The starting design was an antibody Fv set against a helix and neighbouring strand of a bacterial polymerase nucleotidyl transferase domain-containing protein.

Target: MSVEEIKQSIAPILERNDVSFAGVFGSSARGENQPDSDLDLLVRFDTPKGLFALAGLQRELAERLRRDVDLVTEGALHPLMKPKVMRDLKVIYGE

Starting design: VH: EVQLVESGGGLVKPGGSLKLSCAASGFTKYWFYMSWVRQTPEKRLEWVAMITSSGGNIYYPDSVKGRFTISRDNAKNTLYLQMSSLRSEDTAMYYCARFDGYSIRVYWGQGTLVTVSS VL: DIQMTQSPASQSASLGESVTITCLASQTIYKDLAWYQQKPGKSPQLLIYAASKLADGVPSRFSGSGSGTKFSFKISSLQAEDFVSYYCQQTLFLPFTFGGGTKLEIK

A model of the two together, with the target as the first chain:
């Protein structure tokens, strides 16, 4: 599944879950993913979301895409990895 | 059902190292986080490491940062905690935990005891 | 880190009574608070999430309330098996910090 296909498939889910921004990173962003590999997805919300809200969104995305989704917020990124993640990021929702 | 079994605890001197394992069995369709939580002799609970399913996102509180490393082996369905530069305040029962966002459940192992003493 | 102040540290009560345990967060955590029960020699078990929602299989005599910085956990009509320890945990921001715990003892 291409990045554009992912974008089209999950945009409604992101919208109803108050996601203001989403981008793909890691192997999927570089076109190196395998059929069963996890999708690394960086998200930002309009308001803070706790553990249970994040878990619900991750489950819904994984069910829609039929693959594991590794959902991450910007604050959860390791500081040394942030520049690389942001450089490789392919934006699929918001700005 | 989901079962988590910790191992690798024991007695170690200050400055020493120890590697904990958590073998997971049973099935969860989608899981969100795996973590290590410790309980001190004073019965305080502390979250000491967390890792996402892909292994790409890892967190440590300042109390263990630089000394502990969490990792996963997906093929063996096993979570690890490598501990180094151990101190007496690291003495605790170490629990492996899995948060399952699908079922809204937290699964825990029975714990493995780490004692850091001279 | 968000500090969780849990009170009381210990409480004595009789069978059939009700007790209330309080947790205070050092900043707003909205409703992102969980309550756990821990029996001696066992790992913690989730009782309540999102401040007030009962986990599956938890008896209705357990309840939670609150939002923002102040949260309450109540056990109505205490049973013998309820005289164990209880912990709150904020689940909004990493690290997901715990309260200091409350040991409930039979009078």
């Amino acid at each position: 599944m291409s990045v554009e296909e992912i974008k089209q498939s999950i945009a409604p889910i992101l919208e109803r879950n108050d996601v203001s921004f989403a981008g793909v990173f890691g192997s999927s962003a570089r076109g190196e993913n395998q059929p069963d590999s996890d999708l690394d997805l960086l998200v930002r919300f309009d308001t803070p979301k706790g553990l249970f809200a994040l878990a619900g969104l991750q489950r819904e995305l994984a069910e829609r895409l039929r693959r594991d989704v590794d959902l991450v917020t910007e604050g959860a990124l390791h500081p040394l990895m942030k520049p690389k993640v942001m450089r490789d990021l392919k934006v699929i929702y918001g700005e | 059902e989901v079962q988590l079994v910790e191992s690798g605890g024991g007695l170690v001197k200050p400055g020493g190292s120890l590697k904990l394992s958590c073998a997971a069995s049973g099935f969860t369709k989608y899981w969100f986080y795996m973590s290590w939580v410790r309980q001190t002799p004073e019965k305080r609970l502390e979250w000491v490491a967390m890792i996402t399913s892909s292994g790409g996102n890892i967190y440590y509180p300042d109390s263990v940062k630089g000394r502990f490393t969490i990792s996963r082996d997906n093929a063996k369905n096993t979570l690890y905690l490598q501990m180094s530069s151990l101190r007496s305040e690291d003495t605790a029962m170490y629990y492996c935990a899995r948060f399952d966002g699908y079922s809204i459940r937290v699964y825990w192992g029975q714990g493995t005891l780490v004692t850091v003493s001279s | 880190d968000i500090q969780m102040t849990q009170s009381p540290a210990s409480q004595s009560a009789s069978l059939g009574e009700s007790v209330t345990i309080t947790c205070l967060a050092s900043q707003t955590i909205y409703k992102d608070l969980a309550w756990y029960q821990q029996k001696p020699g066992k790992s913690p078990q989730l009782l309540i999430y999102a401040a007030s929602k009962l986990a599956d299989g938890v008896p209705s005599r357990f309840s939670g309330s609150g939002s923002g910085t102040k949260f309450s956990f109540k056990i109505s009509s205490l049973q013998a098996e309820d005289f164990v320890s209880y912990y709150c945990q904020q689940t909004l921001f990493l690290p997901f910090t715990f309260g200091g715990g409350t040991k409930l003892e039979i009078k």

All structures and binding effects here came from prediction, not measurement. Numbering is sequential along each chain; binder residues carry H: (heavy) or L: (light), and target residues have no prefix.

H:Phe99, L:Tyr49, L:Thr91 and L:Phe96 gathered around Leu51 and Phe52 on the helix. CDR-H2 met Asp70 and Val72 on the strand, and the light-chain loops rested on Pro48.

The first design combined H:Y33H and H:S53P. H:Tyr33 had lain against Leu51, while H:Ser53 only grazed Asp38 and Asp70. With these edits, predicted engagement was enhanced, and this design became the parent. The pose shifted: both new residues met Gln58, H:Tyr30 reached Arg66 and Arg67, and H:Trp31 gained a backbone hydrogen bond to Asp68, though CDR-H3 lost some helix contact. Proline may have stiffened its loop while the smaller histidine let the heavy chain reseat.

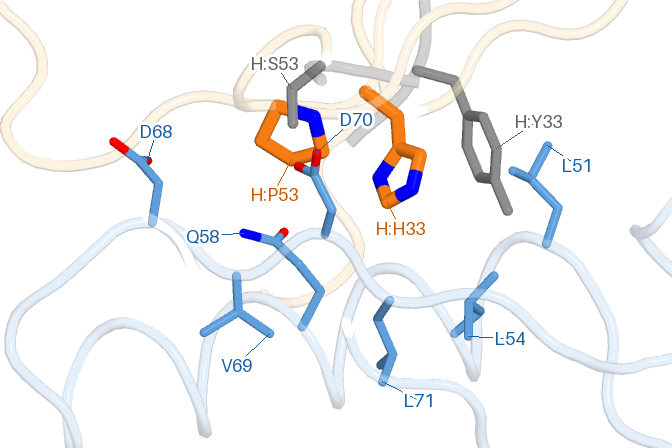
H:S53P and H:Y33H near Leu51, Gln58 and Asp70, with old side chains gray, new ones orange and target residues blue. The close-ups each come from a single predicted structure, whose polar contacts are dashed; only those that persist from model to model count as bonds in the text.

Next came H:Y30V and L:F96R. H:Tyr30 had spanned Ala62, Glu63, Arg66 and Arg67, with a backbone hydrogen bond to Arg59, and L:Phe96 had covered Leu51. Following these edits, the target was predicted to be bound worse than by the parent. No reliable pose emerged. Valine probably lacked the ring's reach, and arginine would have put charge beside a hydrophobic side chain.

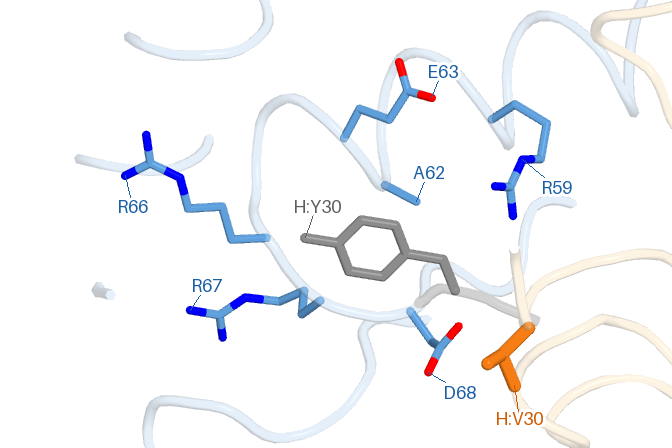
H:Y30V laid onto the parent's pose, near Ala62, Glu63, Arg66 and Arg67.

H:Y59A and L:Y30I replaced two tyrosines, the first skimming Val72 and Ala76, the second resting on Pro48. They produced computed binding about equivalent to that of the parent, which was kept. Neither new residue held a steady contact, but H:Asp100 formed a salt bridge with Arg59 and L:Phe93 met Pro48, perhaps compensating.

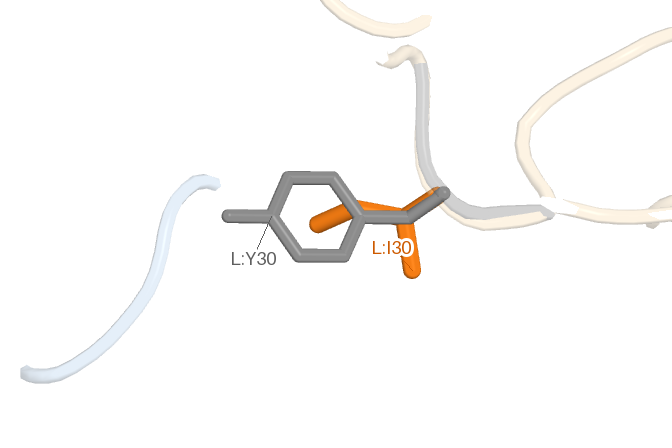
L:Y30I, with the parent laid onto the new pose and no target residue close enough to draw.

H:F32V and L:Y30K changed the rings lying against Arg59 and Pro48, respectively. This variant was expected to bind more weakly than the parent and was dropped. Its placement was uncertain. Because L:Tyr30 had just proved replaceable, losing the ring beside Arg59 seemed the likelier cause, although a lysine near Lys49 could also have been repelled.

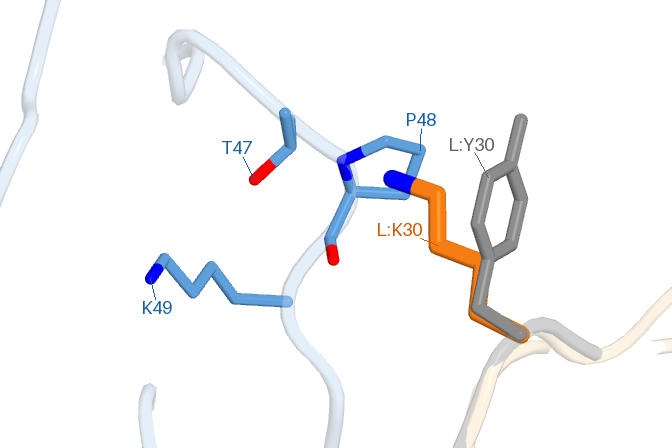
L:Y30K laid onto the parent's pose, beside Thr47, Pro48 and Lys49.

H:N57Q and L:F96Y altered the asparagine touching Val72 and the phenylalanine touching Leu51. The modelled interaction benefited, and both edits were carried forward. Each residue kept its partner; H:Pro53 added Asp68 and L:Phe93 added Pro48, while L:Leu92 left Lys49. The longer amide and the retained ring may have refined the fit, but their shares could not be separated.

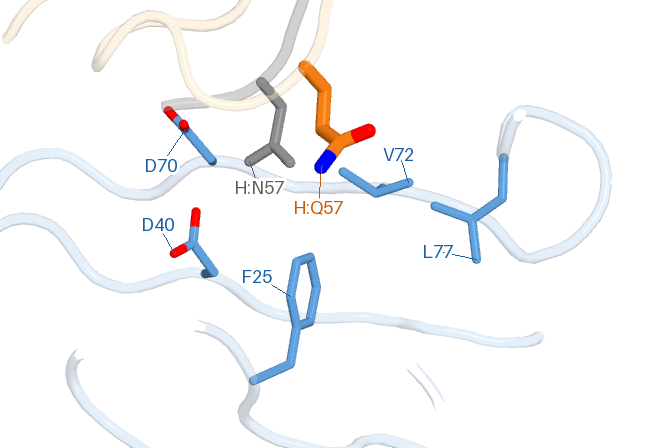
H:N57Q among Phe25, Asp70, Val72 and Leu77.

H:F99M and H:G101H both fell in CDR-H3, where H:Phe99 had bridged Leu51 and Phe52, and H:Gly101 lay just within reach of Phe52, Ala55 and Gly56. Predicted affinity declined sharply, and the parent stayed. With no dependable pose, the reason was conjecture: histidine may have crowded the helix, or flexible methionine may have replaced the flat ring poorly.

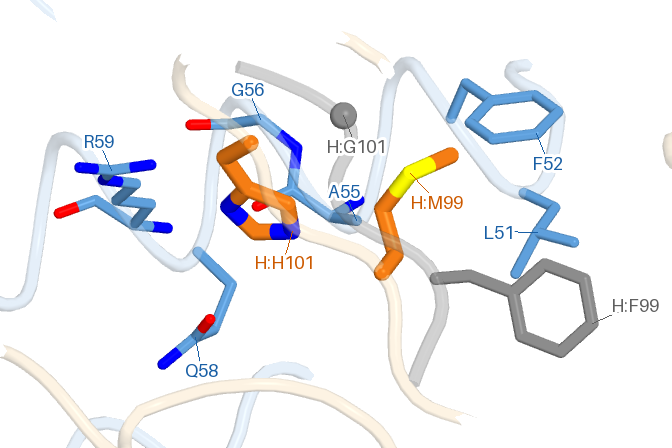
H:F99M and H:G101H laid onto the parent's pose, near Leu51, Phe52, Ala55 and Gly56.

H:Y102L and L:L92V shrank side chains touching Arg59 and Pro48, respectively. Once the binder took them on, predicted engagement was roughly preserved, and the parent was retained. Leucine still met Arg59, and valine touched Pro48 and Gly50. New backbone hydrogen bonds from CDR-H1 to Arg59 may have offset losses that included H:Phe99's contact with Phe52.

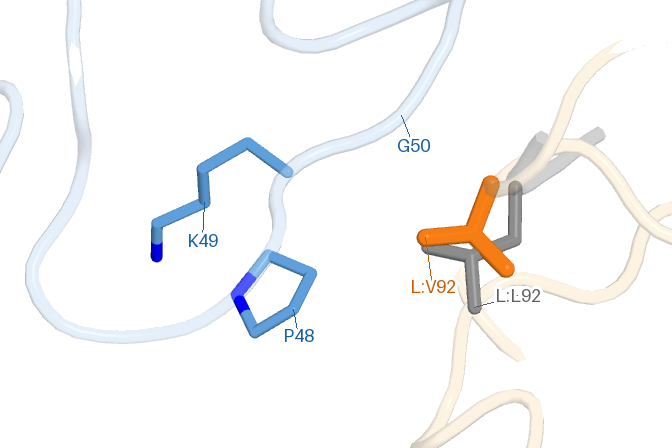
L:L92V beside Pro48, Lys49 and Gly50.

H:Y102L, at the Arg59 contact, was then paired with H:Y30D, which replaced the ring spanning Ala62, Glu63, Arg66 and Arg67. The target was predicted to be bound worse than by the parent, so neither was kept. Leucine again met Arg59, but aspartate merely brushed Asp68. As H:Y102L had been tolerated before, the loss of H:Tyr30's broad packing was probably responsible.

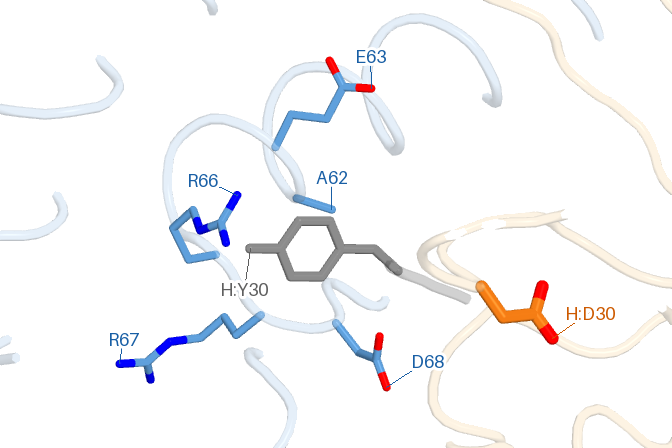
H:Y30D near Ala62, Glu63, Arg66, Arg67 and Asp68.

H:T28W and H:F32Y changed a threonine with no lasting target contact and the phenylalanine against Arg59. Together they produced tighter predicted binding and gave the new parent. H:Tyr32 stayed on Arg59, to which H:Tyr30 and H:Trp31 gained backbone hydrogen bonds, while H:Pro53 left Asp68. H:Trp28 found no steady partner, so any contribution was presumably indirect, perhaps through loop shape.

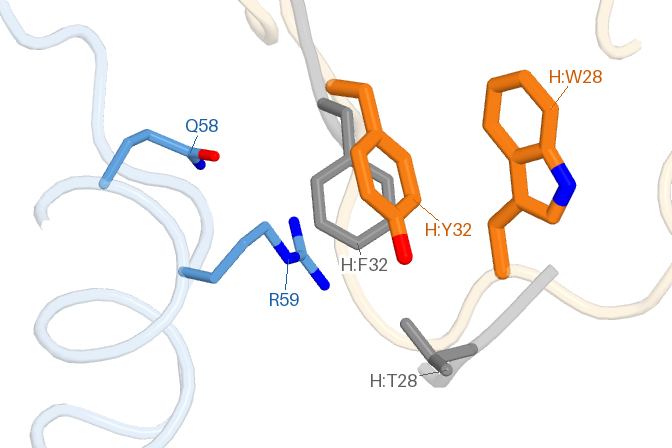
H:F32Y and H:T28W, shown with Gln58 and Arg59.

H:V106T and L:L92G edited the valine against Phe52 and the leucine against Pro48. This design was expected to bind far more weakly than the parent and was set aside. It could not be placed with confidence. Threonine may have brought an unwelcome hydroxyl to the hydrophobic patch, while glycine, unlike the earlier valine, left no side chain for Pro48.

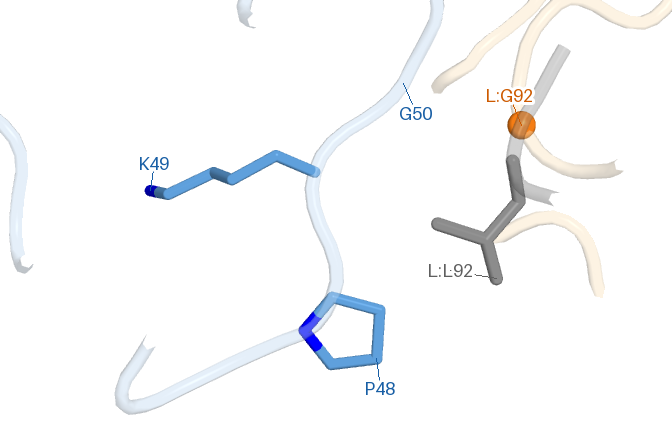
L:L92G, shown with Pro48, Lys49 and Gly50.

H:Q57L and L:Y96S revisited the residues lying on Val72 and Leu51. The modelled interaction suffered, and the parent stood. Leucine still reached Val72, but serine lost Leu51, and L:Thr91 and L:Tyr49 lost their packing against Leu51 and Phe52. H:Lys29 also came near the like-charged Arg66. Removing the ring probably loosened the whole hydrophobic cluster.

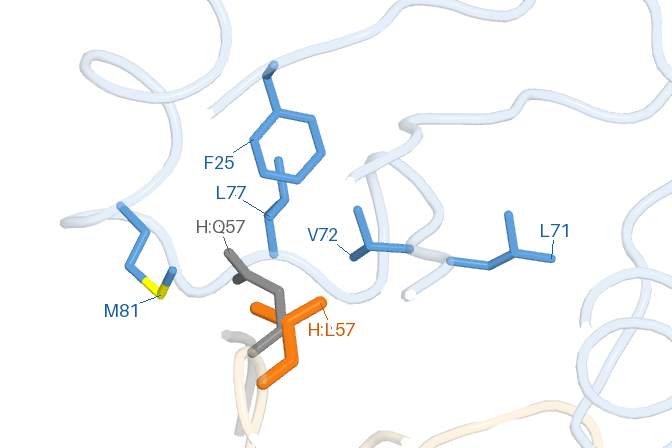
H:Q57L among Phe25, Val72, Leu77 and Met81.

H:Y32F and L:T91D came next. H:Tyr32 had leaned on Arg59, and L:Thr91 had both touched Leu51 and shared a backbone-to-backbone hydrogen bond with it. Computed affinity declined, and the edits were discarded. Both positions kept those contacts and aspartate added Phe52, but H:Phe99 lost Phe52 and H:Pro53 lost Asp70. Burying a carboxylate among hydrophobic residues was a plausible cost.

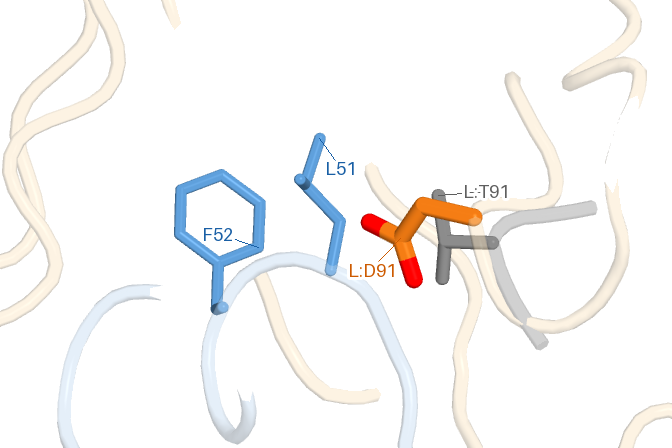
L:T91D beside Leu51 and Phe52.

H:Y32F, at the Arg59 contact, was also combined with H:G101S, at the glycine skirting Phe52, Ala55 and Gly56. Predicted engagement was greatly impaired, leaving the parent in place. Serine hydrogen-bonded to the Ala55 backbone, yet H:Phe32 came away from the target, and CDR-H1's backbone bonds to Arg59 vanished. Phenylalanine had kept its contact in the previous design, suggesting that even a small side chain at H:101 displaced the neighbouring loop.

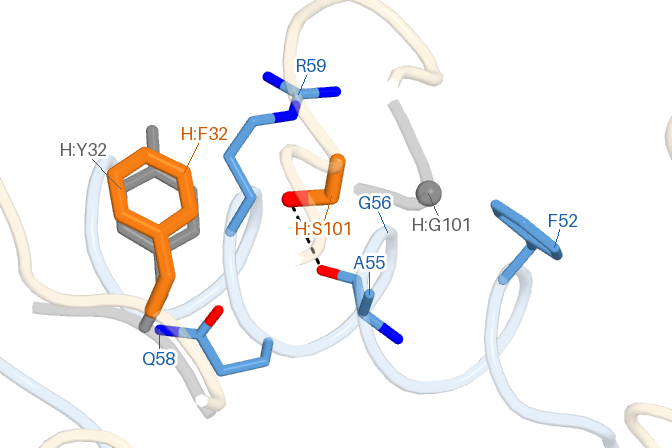
H:G101S and H:Y32F near Phe52, Ala55, Gly56 and Arg59.

H:I104L and L:T91D changed an isoleucine that grazed Phe52 and the threonine on Leu51. Following them, the target was predicted to be bound worse, and the parent remained. Leucine made no steady contact. Aspartate kept the backbone bond but lay against Phe52, which H:Phe99 again lost. That repetition implicated the aspartate, though it was never tried alone.

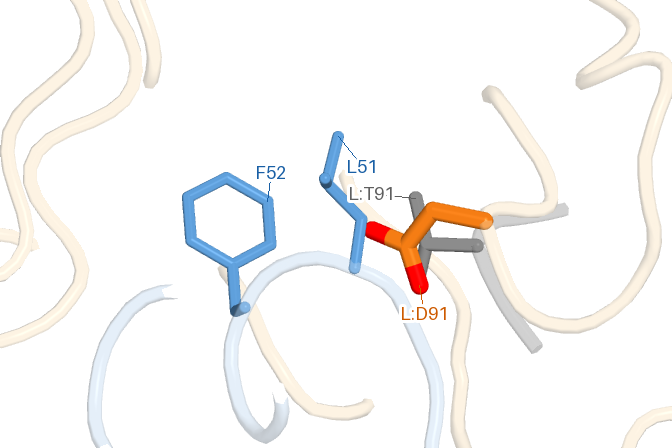
L:T91D, shown with Leu51 and Phe52.

H:S54R and H:Y102W enlarged a serine hydrogen-bonded to Asp38 and Asp70 and a tyrosine that by now only brushed Gly56. They produced looser predicted binding than the parent and were not kept. Arginine formed salt bridges with Asp38 and Asp40, and tryptophan met Arg59 and Glu60, while H:Tyr30 lost its bond to Arg59 and H:Pro53 left Asp70. The contacts did not clearly explain the decline.

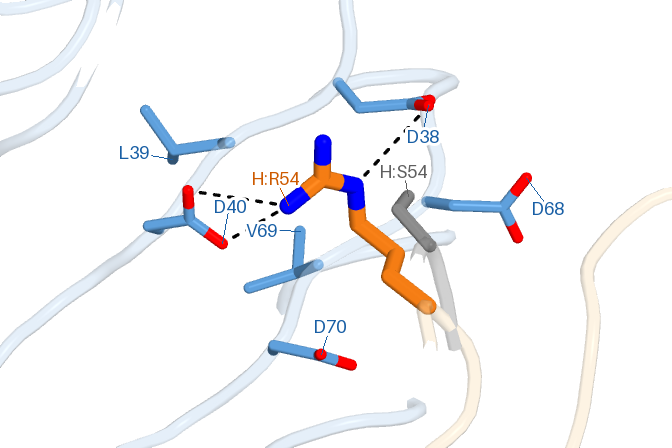
H:S54R near Asp38, Asp40, Asp68 and Asp70.

The best design carried H:T28W, H:F32Y, H:Y33H, H:S53P, H:N57Q and L:F96Y. It was predicted to bind far better than the starting design, with moderate confidence in its modelled interface.

Final design: VH: EVQLVESGGGLVKPGGSLKLSCAASGFWKYWYHMSWVRQTPEKRLEWVAMITPSGGQIYYPDSVKGRFTISRDNAKNTLYLQMSSLRSEDTAMYYCARFDGYSIRVYWGQGTLVTVSS VL: DIQMTQSPASQSASLGESVTITCLASQTIYKDLAWYQQKPGKSPQLLIYAASKLADGVPSRFSGSGSGTKFSFKISSLQAEDFVSYYCQQTLFLPYTFGGGTKLEIK

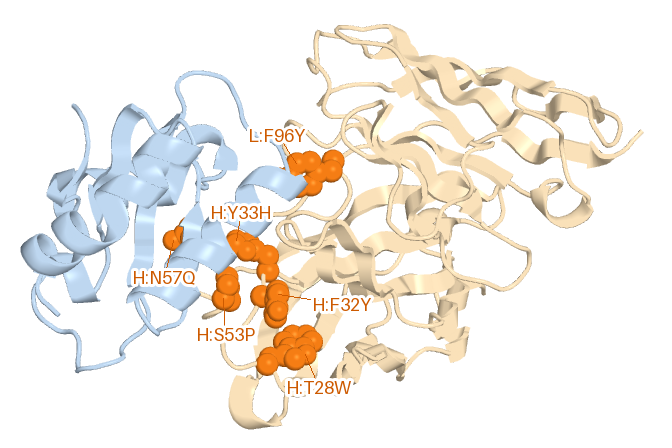
The final complex, with the target pale blue, the binder pale orange and side chains that differ from the start as orange spheres.

Overall, the predictions favored an uncharged enclosure for Leu51 and Phe52: aromatic rings at H:99 and L:96, valine at H:106 and threonine at L:91, with an aliphatic side chain at L:92 for Pro48. Further along the helix they favored tyrosines at H:30 and H:32, with CDR-H1 backbone bonds to Arg59. Histidine at H:33 with proline at H:53 suited Gln58, small hydroxyl residues at H:52 and H:54 served Asp70 and Asp38, and glutamine at H:57 covered Val72. H:59, L:30 and H:102 tolerated some smaller replacements. Because edits came in pairs, the things to avoid remained inferences: a side chain at H:101, charge beside Leu51 and Phe52, loss of the rings at H:30, H:32, H:99 or L:96, glycine at L:92, and added bulk at H:54 and H:102 together.